# Mutating an antibody Fv against an anti-sigma factor antagonist

The target is an anti-sigma factor antagonist from Eubacteriales: MNILKVKDKDCMTIALEGRLDTVTAPEMVETVKELDCKELVVDLEKLEYISSAGLRALLVCKKAADQCGASFCVKNPTQPVFEVMRMSGFDKVLTIQRD

The starting Fv, numbered sequentially along each chain: VH: EVQLVQSGAEVKKPGASVKVSCKASGYTFTLDDMYWVRQAPGQGLEWIGEIDPRGGKGNFNEKFKSRATLTVDTSTSTAYLELSSLRSEDTAVYYCARFFPYDYWGQGTLVTVSS VL: DIQMTQSPSSLSASVGDRVTITCKASQNVDGLLAWFQQKPGKAPKGLIRSVTILLSGVPSRFSGSGSGTDFTLTISSLQPEDFATYYCQQMYDVPETFGQGTKVEIK

The predicted pose of the binder on its target:
């Protein structure tokens, strides 16, 4: 899994490529351990797979944003990833935006 | 048709280990996590842990972390739970399950631990 | 760990009754709450995900509601096949935890 972090003013964007699963989720969680921003965006445009561990990692990111007072959203999940989010109910828990 | 077929009942003595198998069919095994849940006689459900079938490490209830091992064999589409240092309170029905996109459970494996 | 407390522990009801079962989480679970049905000697069966989403093949007489820490499973008109034990489960944090169960018995 590739993680690209980009901060522009007070907006942190974390772009994921490949797979978010039990192997890769710890790396994602580490990226938000000391979060300091007003907006956190997790870009899933290039994410091909997400497991339940991956969904929980996104939830950890949301909690981290909440703790520092930042807004949180997930952008542009691929159709397979979005369907997993829908079937698990995470689409109602995580704010999802599309360009 | 999705099926999760578990290995048969086991009787063990305290201090032994048990390995329960869960063979999946009717879907691509590597698409979703496998969950393990147990139920002691007359009791409720207890989550043991989960494993990503593509060779990821398991996540465990801390209660079991030192004694439980979750593994997969993708060539046979089979998940395994191994529980060591068995105690009488480990007597339970052990279930494998997957929850995404649909809810499927194995038939359960009774493990009895008695002296 | 997040504790899930169900009420009541058991209830007796007649076919056709409206049945409600409550589940209280020890902290907010962000709507990551599921309901399961289990009959004696059988594996559990999922009914509801995300508080309100009925799983495929589950009769429409089952419904879920609630928010925050307080959740309810409702069976609008109890049928003979609905006599079972019902569990809630939070999927918000590890370890995932279940309520202690609510046994629904024939009156």
């Amino acid at each position: 899994m590739n993680i690209l972090k980009v901060k522009d003013k007070d907006c942190m964007t974390i772009a994921l490529e490949g797979r978010l699963d039990t192997v890769t989720a710890p790396e994602m969680v580490e990226t938000v351990k000391e979060l300091d921003c007003k907006e956190l965006v997790v870009d899933l445009e290039k994410l091909e797979y997400i497991s339940s561990a991956g969904l929980r990692a996104l939830l950890v990111c949301k909690k981290a944003a909440d703790q520092c007072g930042a807004s949180f959203c997930v952008k542009n999940p691929t159709q397979p990833v979005f369907e997993v989010m829908r079937m698990s109910g995470f689409d109602k828990v995580l704010t999802i935006q599309r360009d | 048709e999705v099926q999760l077929v578990q290995s048969g009942a086991e009787v063990k003595k305290p201090g032994a280990s048990v390995k329960v198998s869960c063979k999946a069919s009717g879907y691509t095994f590597t698409l979703d996590d496998m969950y393990w849940v147990r139920q002691a006689p007359g009791q409720g459900l207890e989550w043991i842990g989960e494993i990503d079938p593509r060779g990821g490490k398991g996540n465990f209830n801390e209660k079991f972390k030192s004694r439980a091992t979750l593994t997969v064999d993708t060539s046979t589409s089979t998940a395994y739970l191994e529980l060591s240092s068995l105690r009488s309170e480990d007597t339970a029905v052990y279930y494998c399950a997957r929850f995404f996109p649909y809810d499927y459970w194995g038939q359960g494996t009774l493990v009895t631990v008695s002296s | 760990d997040i504790q899930m407390t169900q009420s009541p522990s058991s209830l007796s009801a007649s076919v056709g009754d409206r049945v409600t079962i409550t589940c209280k989480a020890s902290q907010n679970v962000d709507g990551l709450l599921a309901w399961f049905q289990q009959k004696p000697g059988k594996a559990p069966k999922g009914l509801i995900r995300s508080v309100t989403i009925l799983l495929s093949g589950v009769p429409s007489r089952f419904s879920g509601s609630g928010s925050g820490t307080d959740f309810t499973l409702t069976i609008s008109s109890l049928q003979p096949e609905d006599f079972a034990t019902y569990y809630c489960q939070q999927m918000y944090d590890v370890p995932e935890t279940f309520g202690q169960g609510t046994k629904v018995e024939i009156k």

Every structure and every effect on binding described here comes from computer prediction, and none has been measured.

1. Would light-chain L32->N strengthen how the antibody grips the target? Prediction: No, it weakens the grip greatly. In the starting design, this CDR-L1 leucine rests against the target's F90 and V93. With asparagine, the model finds no reliable way to place the antibody. A polar amide is probably a poor replacement for leucine beside these nonpolar side chains, so the starting design stays.

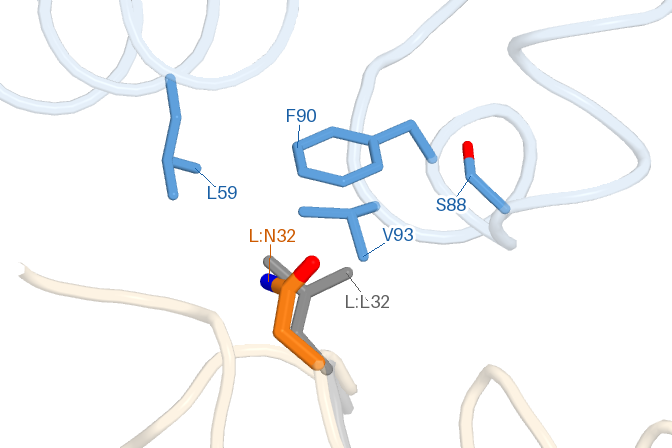
Light-chain L32->N laid onto the earlier pose near the target's L59, S88, F90 and V93, with the old side chain gray, the new one orange and target residues blue. Throughout, dashed lines are the polar contacts of just the one model drawn; the text counts only contacts that most of the models share.

2. What is the net effect of making heavy-chain N59->S and light-chain Y92->E together? Prediction: A net loss in binding. Heavy-chain N59, in CDR-H2, only grazes the target's T22 and A53, while light-chain Y92, in CDR-L3, lies against L59 and K63. The mutant's pose is uncertain. Glutamate might pair with a lysine, but it gives up the ring's broad surface against the leucine. That is a plausible cost, though either mutation could be responsible, and neither is kept.

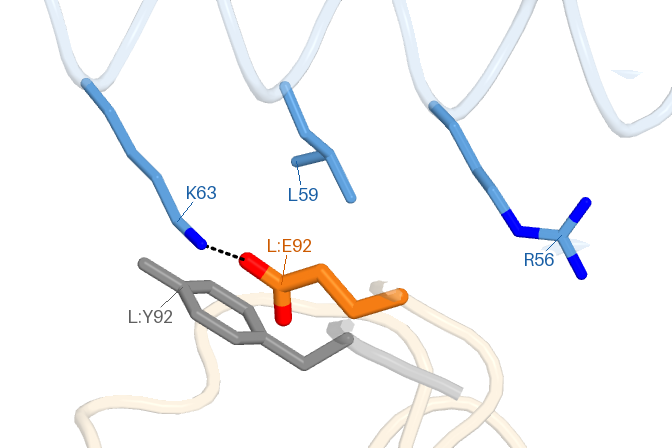
Light-chain Y92->E with the target's R56, L59 and K63.

3. What verdict would you give heavy-chain R54->L? Prediction: Unfavourable; binding goes down. This CDR-H2 arginine sits close to the like charge of the target's R19, but it also presses against both R19 and Y49. Leucine removes the charge, yet leaves the complex without a dependable pose. The long arginine's contacts may be worth more than the repulsion costs, and R54 stays.

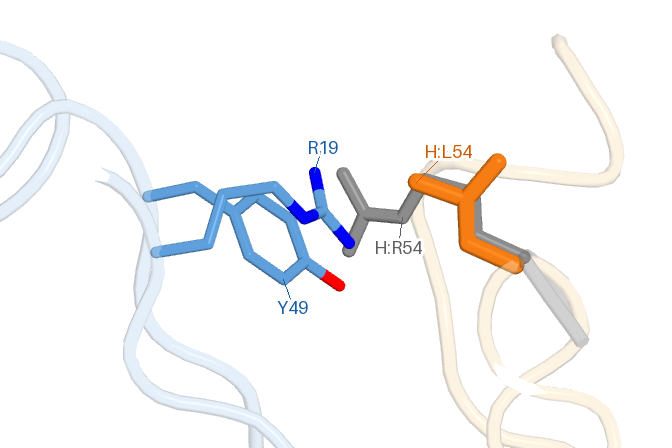
Heavy-chain R54->L with the target's R19 and Y49.

4. Could light-chain L32->T weaken the interaction with the target? Prediction: Yes, it likely weakens it a great deal. As with asparagine, no convincing complex emerges. Threonine has a methyl group, but it is shorter and more polar than leucine. Both results suggest that the target's F90 and V93 need a nonpolar partner with enough reach, and leucine is retained.

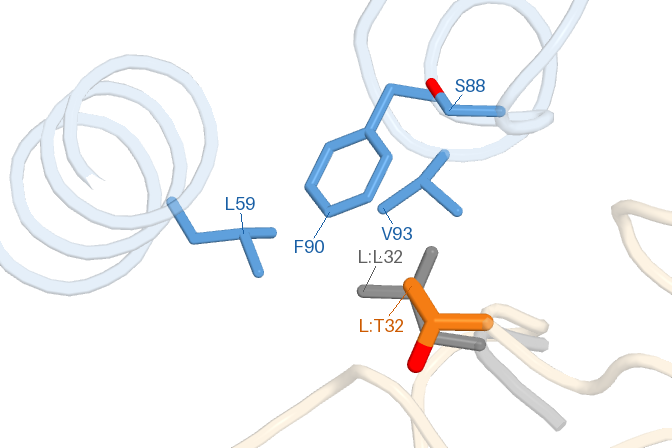
Light-chain L32->T with the target's L59, S88, F90 and V93.

5. Would heavy-chain G56->R tighten the antibody's hold? Prediction: No, binding stays roughly where it was. The CDR-H2 glycine just brushes the target's T22 and V23, and arginine makes fuller contact with V23. Elsewhere, heavy-chain D33 gains a hydrogen bond to the target's Y49, while heavy-chain R54 loses its contact with that ring. The changes may simply cancel, and the mutation is not adopted.

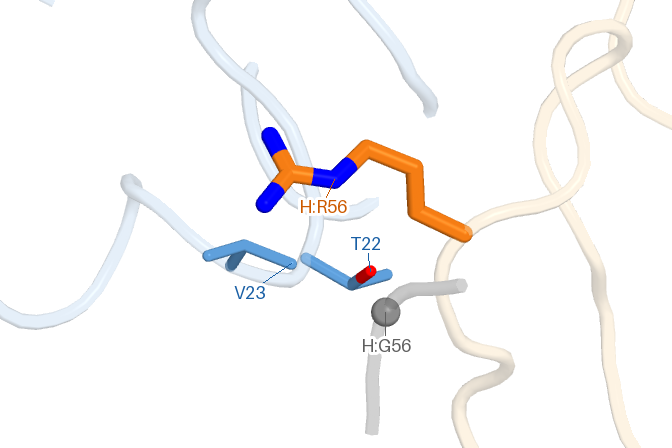
Heavy-chain G56->R with the target's T22 and V23.

6. What is the net effect of pairing heavy-chain L31->F with light-chain D30->S? Prediction: No net effect. Heavy-chain L31, in CDR-H1, has no lasting contact, and phenylalanine only skims the target's Y49. In CDR-L1, serine gives up aspartate's salt bridge to the target's K62 for a faint touch on V93. Heavy-chain P101 also slips off the target's M87. The K62 bridge looks dispensable, at least in this combination, but neither mutation is carried forward.

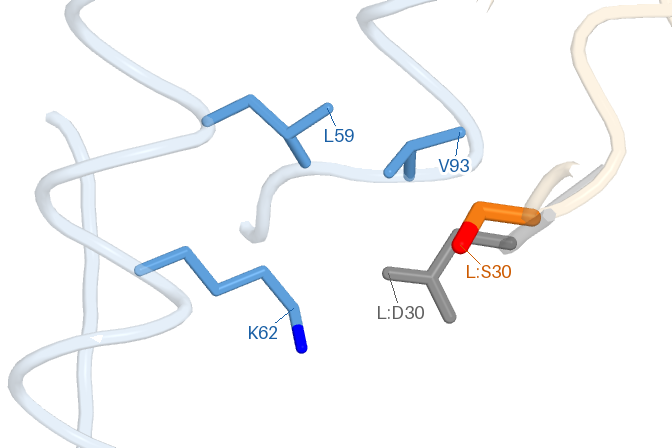
Light-chain D30->S with the target's L59, K62 and V93.

7. How would you judge light-chain D30->F combined with light-chain Y92->L? Prediction: Unfavourable; binding drops. The pair removes the aspartate that bridges to the target's K62 and the ring that covers L59 and K63, and the resulting pose is too uncertain to read. Both mutants that replace light-chain Y92 fare worse, hinting that the tyrosine matters, but each carries a second mutation. The starting design is still the best design so far.

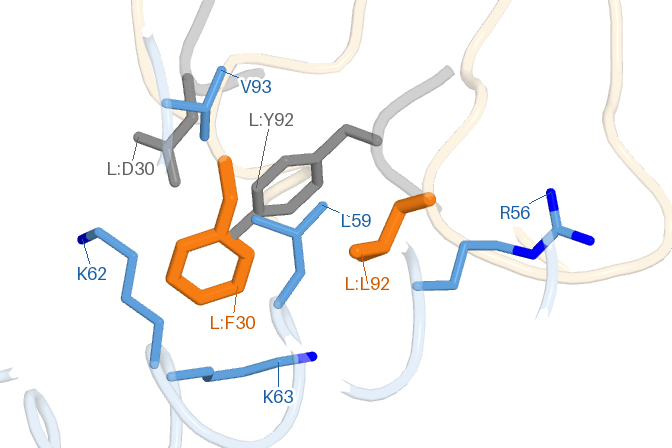
Light-chain D30->F and Y92->L with the target's R56, L59, K62, K63 and V93.

8. Could heavy-chain F100->L weaken the interaction? Prediction: Unlikely; it should strengthen it greatly. The CDR-H3 phenylalanine leans on the target's S88, whereas leucine nestles against V84, M87 and S88. Heavy-chain F99 now reaches S88 too, and light-chain R49 gains a hydrogen bond to the backbone of the target's R86, despite approaching its like charge. The smaller, branched side chain seems to fit this helical surface better than a flat ring, letting its neighbours settle in. This mutant becomes the best design so far.

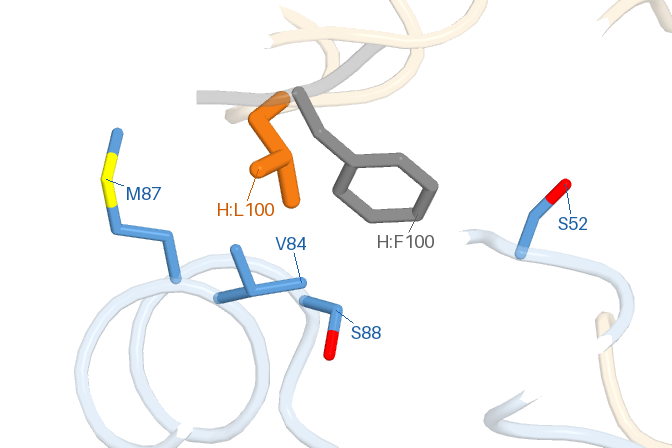
Heavy-chain F100->L with the target's S52, V84, M87 and S88.

9. Would heavy-chain E50->Y together with light-chain S50->Y strengthen the grip? Prediction: No, it weakens it sharply. Heavy-chain E50, in CDR-H2, hydrogen-bonds to the target's S52 and forms a salt bridge with R56. Light-chain S50, in CDR-L2, now hydrogen-bonds to the backbone of the target's G89. With both tyrosines in place, the model cannot settle on a pose. Lost charge pairing and crowding are both possible causes, and the pair is dropped.

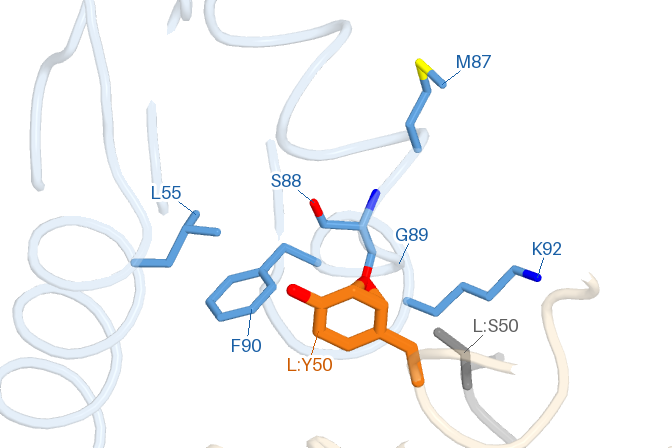
Light-chain S50->Y with the target's L55, M87, S88, G89, F90 and K92.

10. What is the net effect of giving the best design so far light-chain G31->V? Prediction: A net gain in binding. The CDR-L1 glycine makes no consistent contact, while valine lies against the target's K92. A lysine's hydrocarbon stem offers nonpolar surface, which probably suits valine. The gain comes even though light-chain D30 loses its salt bridge to the target's K62. Valine is carried forward alongside heavy-chain L100.

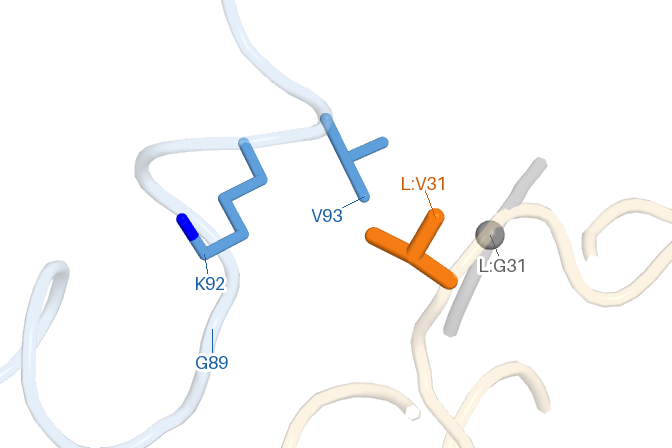
Light-chain G31->V with the target's G89, K92 and V93.

11. What verdict would you give light-chain T52->D? Prediction: Neutral; binding is flat. The CDR-L2 threonine has no steady partner, and aspartate forms a salt bridge with the target's K92. Charged groups give up favourable contacts with water when they pair, which may be why the new bridge adds so little. The best design so far is unchanged.

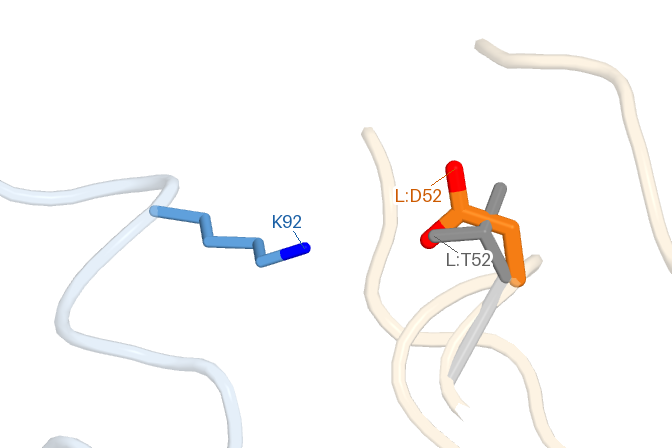
Light-chain T52->D with the target's K92.

12. Could light-chain R49->L loosen the complex? Prediction: Yes, it likely loosens it severely. Although it is a framework residue, this arginine hydrogen-bonds to the backbone of the target's R86 and M87 and rests against M87. Leucine removes the like charge near R86, but it cannot make those bonds and hardly reaches M87. Light-chain S50 also loses contact with the target's K92. The backbone bonds appear to outweigh any repulsion, so arginine stays.

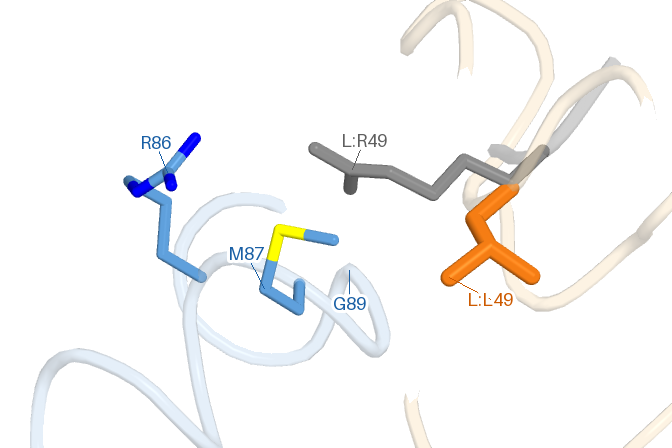
Light-chain R49->L with the target's R86, M87 and G89.

13. Would heavy-chain P53->F plus light-chain L32->F improve the hold? Prediction: No, it weakens it greatly. The CDR-H2 proline lightly touches the target's Y49, and its replacement finds no stable contact. Light-chain F32 keeps leucine's contacts with F90 and V93 but loses G89. New contacts appear with the target's D21, Y49 and G89 backbone, yet heavy-chain F99 comes away from S52, L55 and S88. Either bulky ring could be disturbing the fit of CDR-H3, and both are discarded.

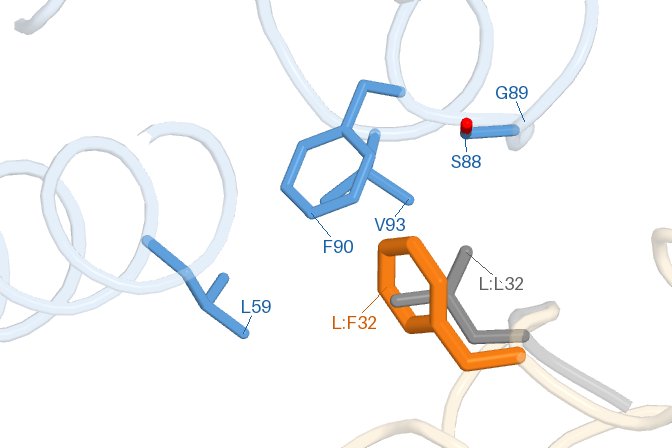
Light-chain L32->F with the target's L59, S88, G89, F90 and V93.

14. What is the net effect of combining light-chain T52->D with light-chain E96->W? Prediction: A net gain in binding. Aspartate again bridges to the target's K92, while light-chain S50 and I53 lose contact with that lysine. In CDR-L3, tryptophan gives up glutamate's salt bridge to the target's R56 and only grazes S52 and R56. Since T52->D alone is neutral on the same design, the gain points to tryptophan, by itself or together with the aspartate, though the contacts do not explain it. Both mutations join the best design so far.

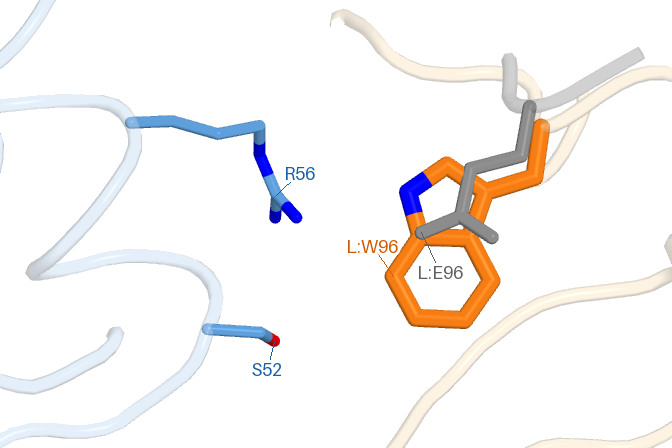
Light-chain E96->W with the target's S52 and R56.

15. How would you rate heavy-chain E50->D? Prediction: Unfavourable; binding falls steeply. Aspartate keeps the hydrogen bond to the target's S52 but loses the salt bridge to R56, presumably because it is one carbon shorter. Heavy-chain Y102 also loses its hold on the target's S88, and new contacts with T22 and K92 do not compensate. With light-chain E96 already gone, the glutamate's bridge may be especially important, and E50 stays.

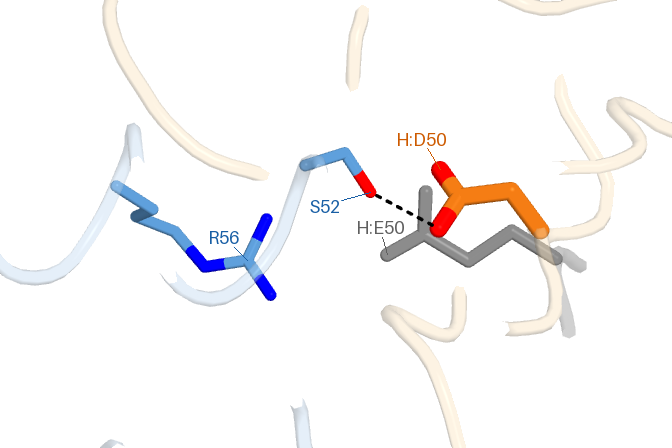
Heavy-chain E50->D with the target's S52 and R56.

The best design overall is mutant 14, carrying heavy-chain F100->L and light-chain G31->V, T52->D and E96->W. It has a confidently modelled interface and is predicted to bind far better than the starting design.

Its sequence is: VH: EVQLVQSGAEVKKPGASVKVSCKASGYTFTLDDMYWVRQAPGQGLEWIGEIDPRGGKGNFNEKFKSRATLTVDTSTSTAYLELSSLRSEDTAVYYCARFLPYDYWGQGTLVTVSS VL: DIQMTQSPSSLSASVGDRVTITCKASQNVDVLLAWFQQKPGKAPKGLIRSVDILLSGVPSRFSGSGSGTDFTLTISSLQPEDFATYYCQQMYDVPWTFGQGTKVEIK

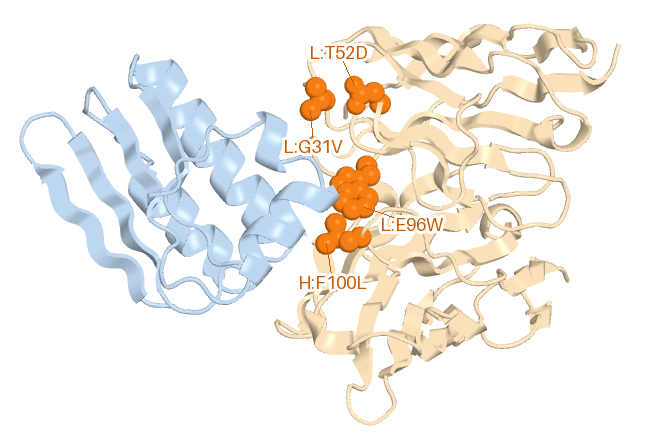
The whole final complex, with the target pale blue, the antibody pale orange and the side chains that differ from the start as orange spheres.

So what does this target want? The predictions favour well-fitted nonpolar side chains: leucine at heavy-chain 100 against the target's V84, M87 and S88, leucine at light-chain 32 against F90 and V93, and valine at light-chain 31 along K92. They also support keeping heavy-chain F99 against the target's S52, L55 and S88 and, less certainly, light-chain Y92 against L59 and K63.

Among polar contacts, the predictions favour a glutamate at heavy-chain 50, long enough to reach the target's R56, and an arginine at light-chain 49 to bond to the backbone of R86 and M87. Salt bridges to the target's K62 and K92 seem to count for little, and light-chain 96 can trade its charge for tryptophan when light-chain D52 is present. The changes to avoid, by these predictions, are small polar residues at light-chain 32, a shorter acid at heavy-chain 50, and swapping light-chain R49 or heavy-chain R54 for leucine just because a like charge sits nearby.